The target is a DUF177 domain-containing protein.

Target sequence: MKWAIAQLIKKGSQVFEIDELVDFSDIVKRHDEIRNLSKVHVTGTGQLQGRKVVFQLHMEGTMVVPCALTLEDVDYPFDYDSVEIFVLDSELYKEDEDEYLVTGQTIELAPVIWQNIMLLKPLRVVKDGAYDEMKKRGIELESEEDLDASAPEETAAPIDPRLAVLSKLLNDTQDN

Starting nanobody, numbered sequentially along the chain: EVQLVESGGGLVQAGGSLRLSCVASGITIRDRLMAWYRQPPGNERDWVATIYSDKTFYADSVKGRFTVSRDNAKNTLYLQMNSLEPEDTATYYCWDQKSKIWGQGTLVTVSS

Folding the sequences together gives this model.
């Protein structure tokens, strides 16, 4: 998931295909936010267009997280689409756009994919049947709503600045 | 089987407008990432516009002139092209990210 900018420029604006399995196991082992992450299947296209590189991506995988009640492993499948735009020229970069400024000699998608996956991570997951199992053991539990100890504000994963801009736009265009 | 069929191309004078359509079959286009690309004569395909969820994205060369949209009831993706320029002359392709299927293309010619 890594491209040298000089090589992209030499190839020109040809659309290139992406179909790769990305392994985050080393990063997962250093973090205790999730127990495991499958290889992430990344598909899509990339293209150098002027002084920008545009990716159109689809990502699929499964993360393993603990059940909030029993601590048993729960598989949490995910898939999502994204458009990722890398700006190669600081004069074209705009902070209020959903774009990344490239300051080095390469473009790497893996850090962006990792960040997006961490935004998908649920705050709490309850395994099917966990409430019934705890009740059968005679343990009285509050509902899942009552067990939520914090507001939905995320404190563990970095927030993509583009998501913040999108949230502002959605609030400005909210209409029922 | 997934199929995408573009239509609405033609000859138009500079400053004019066209609306392209891409009718999908074998998939439901709701909430999918779909895009328009174009291939100028003798050149490679270029990205034009993308829609997914309620978000739209445009190449710098078409921002403010082109609008991508979809009609879920008709299972159809649209590209509204305004203020057309001779540089917009190309075959326009509809693309579905998940299936990786391209349409056959529709030719747009903009005369000066």
């Amino acid at each position: 998931m890594k491209w040298a900018i000089a090589q992209l420029i030499k190839k020109g604006s040809q659309v290139f295909e992406i179909d790769e399995l990305v392994d985050f196991s080393d990063i997962v082992k250093r973090h205790d936010e999730i127990r495991n992450l499958s290889k992430v299947h990344v598909t899509g296209t990339g293209q150098l267009q002027g002084r920008k590189v545009v990716f159109q991506l689809h990502m699929e995988g499964t993360m393993v997280v603990p059940c909030a009640l029993t601590l048993e492993d729960v598989d949490y499948p995910f898939d999502y689409d994204s458009v990722e735009i890398f700006v190669l020229d600081s004069e074209l970069y705009k902070e209020d756009e959903d774009e990344y400024l490239v300051t080095g000699q390469t473009i790497e998608l893996a850090p962006v994919i990792w960040q997006n996956i961490m935004l998908l991570k649920p705050l709490r997951v309850v395994k099917d049947g966990a409430y019934d199992e705890m009740k059968k053991r005679g343990i009285e539990l509050e509902s899942e709503e009552d067990l939520d100890a914090s507001a939905p504000e995320e404190t563990a994963a970095p927030i993509d600045p583009r998501l913040a801009v999108l949230s502002k736009l959605l609030n400005d265009t909210q209409d029922n | 089987e997934v199929q995408l069929v573009e239509s609405g191309g033609g000859l138009v004078q500079a400053g004019g407008s066209l609306r392209l359509s891409c009718v999908a079959s074998g998939i439901t286009i709701r909430d999918r990432l779909m895009a328009w690309y174009r291939q100028p004569p003798g050149n490679e395909r270029d990205w034009v516009a993308t829609i997914y969820s309620d978000k739209t994205f445009y190449a710098d060369s078409v921002k403010g002139r082109f609008t991508v949209s979809r009609d879920n009831a008709k299972n159809t993706l649209y590209l509204q092209m305004n203020s057309l320029e001779p540089e917009d002359t190309a075959t326009y392709y509809c693309w579905d990210q998940k299936s990786k299927i391209w349409g056959q293309g529709t030719l747009v010619t903009v005369s000066s």

All structures and binding outcomes here are computed, not measured.

## Mutant 1: L33→N + Y52→F

Would you expect L33→N + Y52→F, in CDR1 and CDR2, to loosen the starting nanobody's hold on the target?

Prediction: Yes, it loosens greatly.

Both positions still lie against the target's D81, and both now reach S82, N33 through a hydrogen bond to its backbone. However, the binder's framework residue Y37 loses its contact with target V15 and its hydrogen bonds to T45 and Q56, which may outweigh those gains. The starting design remains the running best.

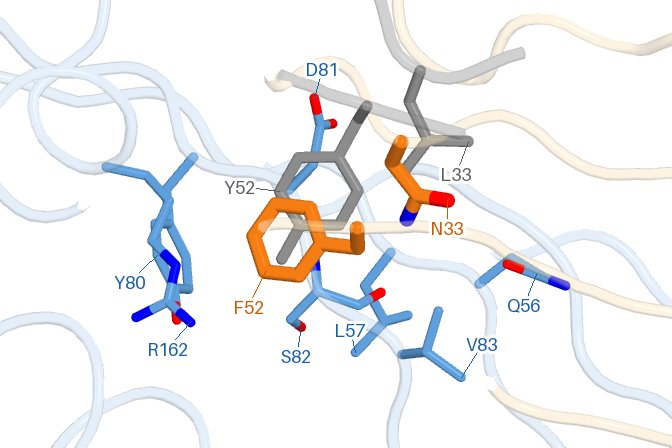
L33→N + Y52→F near target D81, S82 and V83, with old side chains gray, new ones orange and target residues blue. These views use one predicted model apiece and draw its polar contacts as dashes; the text follows the consensus of the predictions, so the two can differ.

## Mutant 2: A59→L

What does A59→L, in CDR2, do to binding?

Prediction: It impairs binding severely.

Alanine only grazes the target's Q49, while leucine presses against it. The extra bulk may crowd the binder's W47, which loses its backbone hydrogen bond to Q49 and its packing with Q56. Binder K100 also loses its salt bridge to target D19, although K55 gains one to D98.

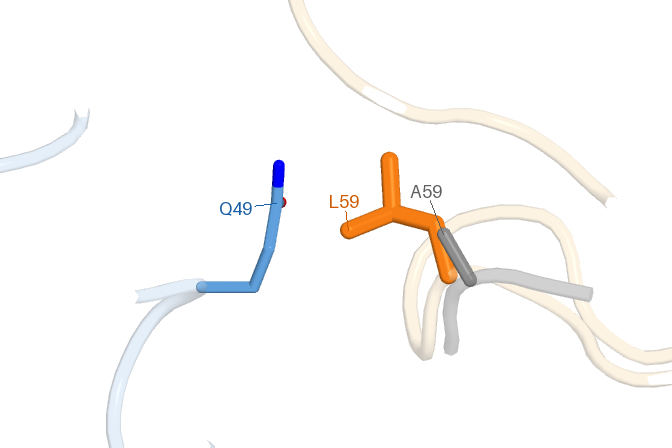
A59→L beside target Q49.

## Mutant 3: L33→M + K55→F

Does the L33→M + K55→F mutant show enhanced affinity over the running best?

Prediction: No, affinity is diminished.

Methionine keeps leucine's contact with target D81 and adds Q56 and S82. Position 55, in CDR2, makes no lasting contact as either lysine or phenylalanine. The contacts do not explain the decline.

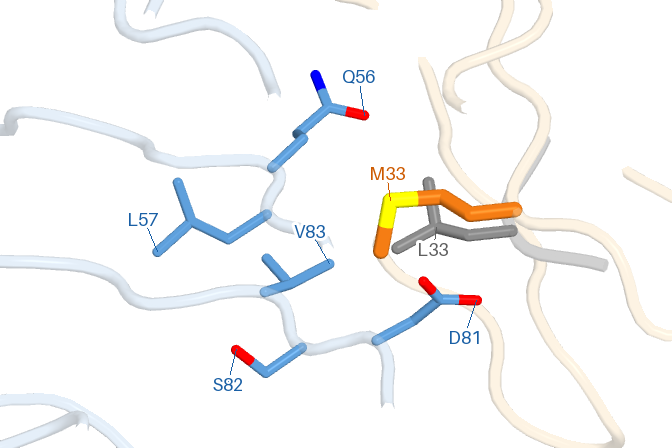
L33→M near target Q56, D81 and S82.

## Mutant 4: L33→F + F57→G

What happens to binding when the nanobody carries L33→F + F57→G?

Prediction: Binding probably deteriorates sharply.

The mutant cannot be placed reliably on the target, so its contacts are unknown. Glycine removes the CDR2 ring that covered target V83, and phenylalanine may be too bulky beside D81. Either could be responsible.

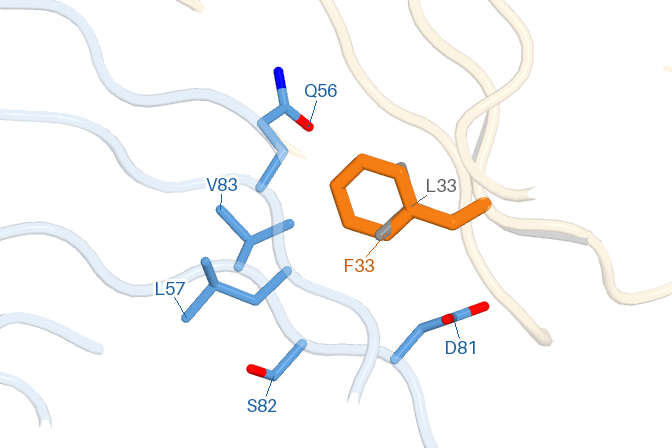
L33→F laid onto the earlier design's pose, near target Q56, D81 and V83.

## Mutant 5: L33→F + T50→Y

Would you expect L33→F + T50→Y to weaken the binder's grip?

Prediction: Yes, by a wide margin.

In the running best, CDR2's small T50 hydrogen-bonds to target Q56 and nestles against Q56 and V83. Two new aromatic rings may not fit in this area, though there is no trustworthy pose to confirm it.

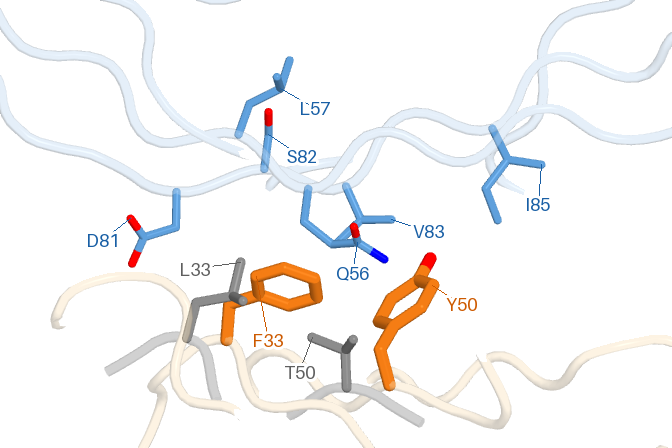
L33→F + T50→Y near target Q56, D81 and V83.

## Mutant 6: L33→N

How does L33→N alone affect binding?

Prediction: It impairs binding heavily.

No dependable pose emerges, but this replacement from the first mutant is evidently damaging on its own. Asparagine is close to leucine in size but polar, which suggests that nonpolar packing against target D81 matters here.

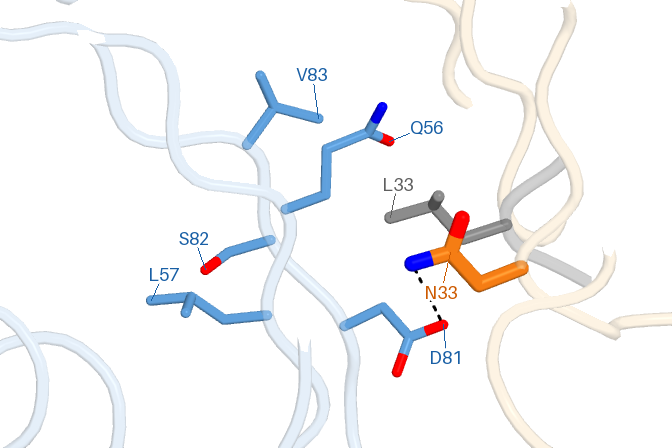
L33→N near target Q56, D81 and S82.

## Mutant 7: L33→R + F57→M

Does L33→R + F57→M raise affinity above the running best?

Prediction: No, it falls far below.

Arginine could in principle pair with the target's acidic D81, but the modelled complex has no well-defined arrangement. Giving up leucine's fit against D81, the ring over target V83, or both may be too costly.

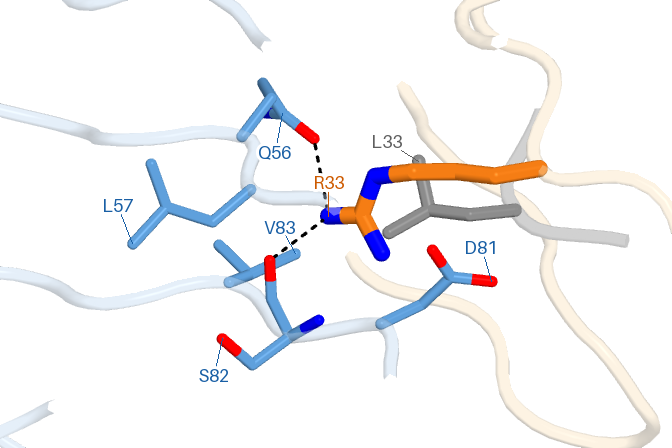
L33→R near target Q56, D81 and V83.

## Mutant 8: R32→K + K98→R

What happens when the binder carries R32→K + K98→R, in CDR1 and CDR3?

Prediction: Binding probably improves.

Position 32 only brushes target D81, before and after. At 98, lysine had no steady partner, whereas arginine forms salt bridges with target D79 and D81, and both packs against and hydrogen-bonds to H58. Its broad, flat guanidinium group suits this patch of two acids and a ring.

That makes R98 the likelier contributor, although neither replacement is tested alone. Both are carried forward in the new running best.

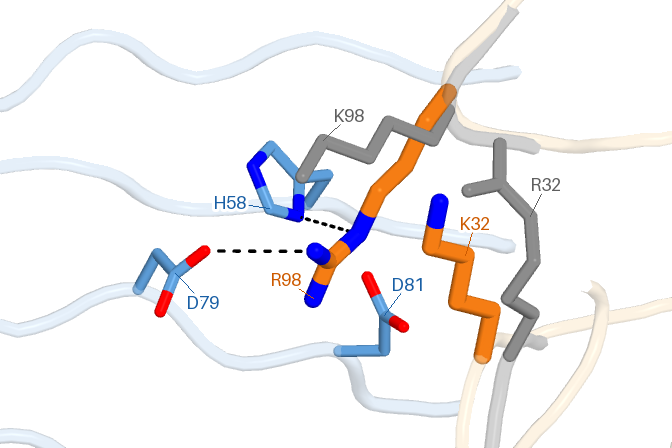
R32→K + K98→R with target H58, D79 and D81.

## Mutant 9: Q97→N

Would you expect Q97→N, in CDR3, to loosen the hold on the target?

Prediction: Yes, it loosens drastically.

In the running best, Q97 hydrogen-bonds to the target's backbone at Q56 and L57 and rests against L57 and H58. Asparagine has the same amide but is one carbon shorter, perhaps too short to reach that strand. The binder docks differently, with N97 touching target V83 and bonding to its backbone.

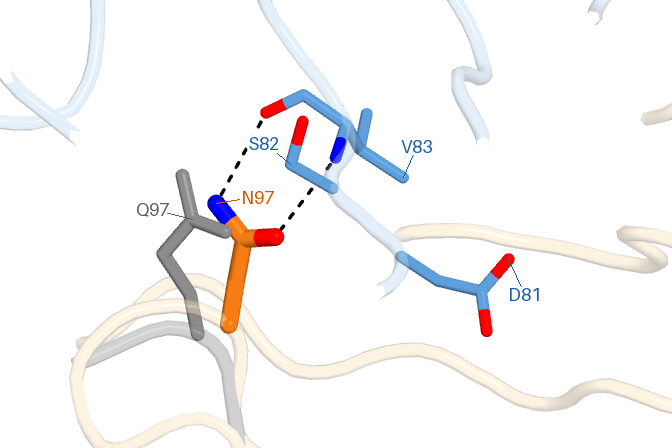
Q97→N near target D81, S82 and V83, with the old binder laid onto the new pose.

## Mutant 10: R98→F

What does R98→F do to binding?

Prediction: It impairs binding.

Phenylalanine still lies against target H58, but it cannot supply the hydrogen bond or the salt bridges to D79 and D81. Flat packing appears insufficient here without arginine's charge and hydrogen-bond donors.

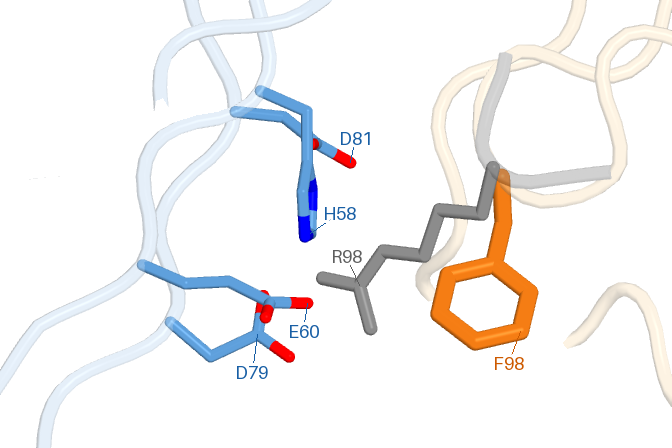
R98→F near target H58, E60, D79 and D81.

## Mutant 11: Y52→E + R98→H

Does the Y52→E + R98→H mutant have greater affinity than the running best?

Prediction: No, it has far less.

The binder adopts another pose. Position 52 leaves target S82 and V83 to form salt bridges with the target's K52 and K94, while position 98 trades H58, D79 and D81 for target E97. Adding an acid and removing a positive charge plausibly makes the original acidic patch inhospitable.

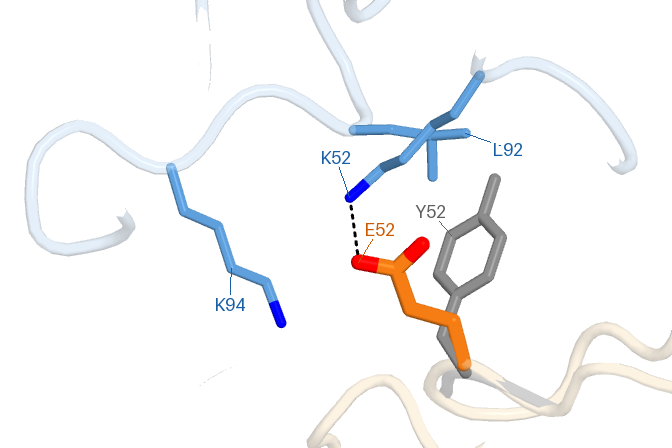
Y52→E near target K52, L92 and K94, with the old binder laid onto the new pose.

## Mutant 12: F57→Y + K100→R

What becomes of binding with F57→Y + K100→R, in CDR2 and CDR3?

Prediction: It probably deteriorates a great deal.

Previously, F57 covered target V83 and K100 paired with D19. In a different docking arrangement, Y57 meets target Q49, V54 and I85, and R100 leans on L120 with no salt bridge. Both replacements look conservative, and their effects cannot be separated here.

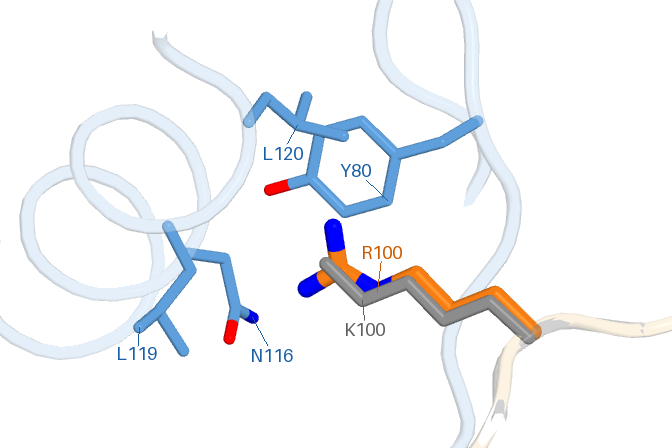
K100→R near target Y80, N116, L119 and L120, with the old binder laid onto the new pose.

## Mutant 13: K32→H + F57→Y

Would you expect K32→H + F57→Y to slacken the binder's hold?

Prediction: Yes, it slackens.

Histidine skims target D81 just as lysine did, and Y57 stays on V83. The binder's Y52 loses its own V83 contact and gains a hydrogen bond to D81's backbone. Both mutants containing Y57 fare worse, hinting that its hydroxyl is unwelcome, but each has a second replacement.

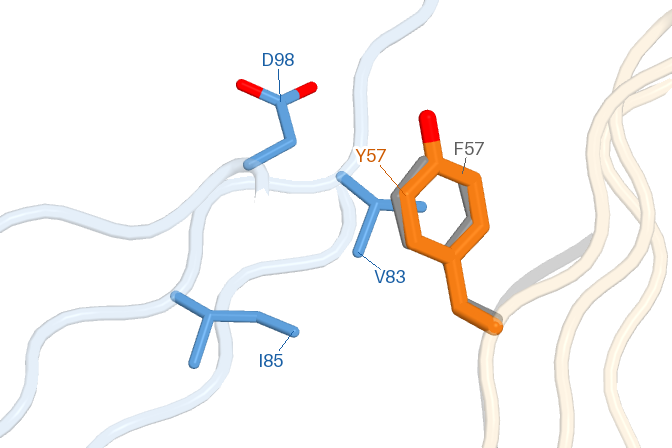
F57→Y near target V83, I85 and D98.

## Mutant 14: D31→E

What effect does D31→E, in CDR1, have on binding?

Prediction: It impairs binding severely.

Aspartate scarcely touches target D81, and glutamate finds no consistent partner. The pose shifts, and binder Q97 loses its hydrogen bond to the backbone of target Q56. The longer acid might be repelled by the nearby acidic patch, but the contacts give little explanation for so large a drop.

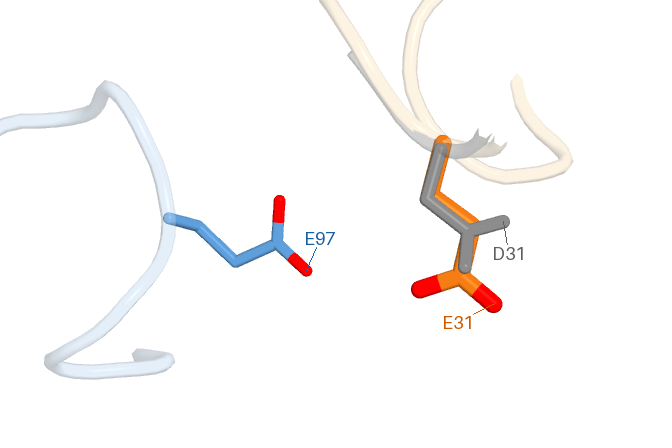
D31→E with target E97, the old binder laid onto the new pose.

## Mutant 15: Y52→V

Does Y52→V enhance affinity over the running best?

Prediction: Yes, affinity is enhanced.

Tyrosine lay across target S82 and V83, whereas valine sits against D81. A compact, nonpolar side chain may fit this strand more comfortably than a ring or an acid, though the contacts alone do not establish why. The replacement is kept.

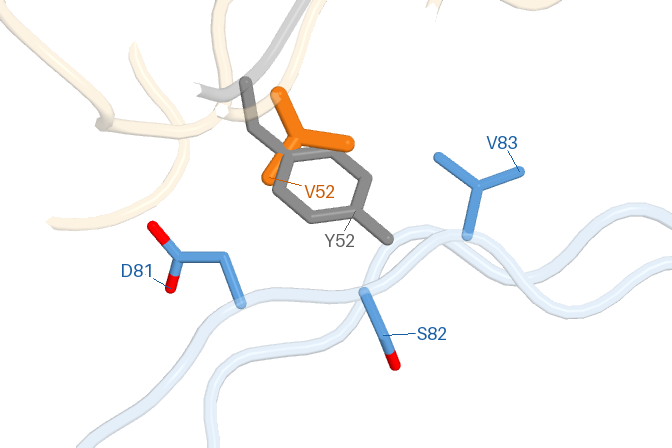
Y52→V beside target D81, S82 and V83.

## What this target wants

The best design overall carries R32→K + Y52→V + K98→R. It is predicted to bind far better than the starting nanobody, and its interface is modelled with confidence.

Final sequence: EVQLVESGGGLVQAGGSLRLSCVASGITIRDKLMAWYRQPPGNERDWVATIVSDKTFYADSVKGRFTVSRDNAKNTLYLQMNSLEPEDTATYYCWDQRSKIWGQGTLVTVSS

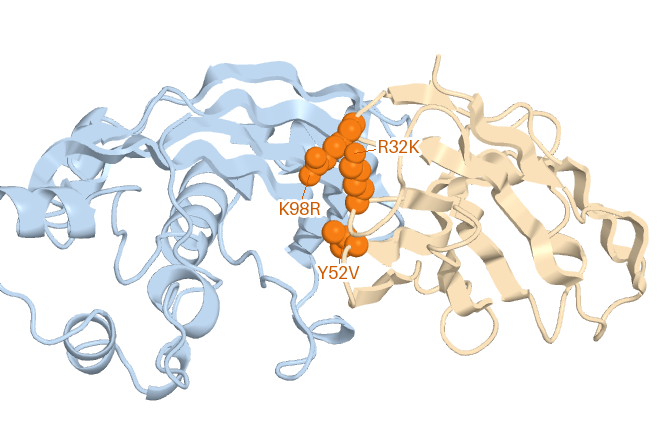
The final complex, with the target pale blue, the binder pale orange and side chains that differ from the start as orange spheres.

The predictions favor a binder that meets the target's strands with both framework and loops. In the framework, the stretch from R45 to W47 hydrogen-bonds to target Q47 and Q49, W47 covers V54 and Q56, Y37 bonds to T45, and D60 pairs with K52. CDR3's W95 adds packing against target T45 and Q56. None of these binder residues is varied, so their importance is inferred from structure alone.

In CDR3, the predictions favor arginine at 98, facing target H58, D79 and D81, and glutamine at 97, long enough to reach the target's backbone. Beside D81 they prefer modest aliphatic side chains, leucine at 33 and valine at 52. Threonine at 50 and phenylalanine at 57 look worth keeping over target V83, though that evidence comes only from paired replacements.

They argue against extra bulk at binder position 59, a longer acid at 31, a shorter amide at 97 and loss of the charge at 98. Replacing L33 also looks unpromising: every mutant that does so is predicted to bind worse, even when it adds contacts.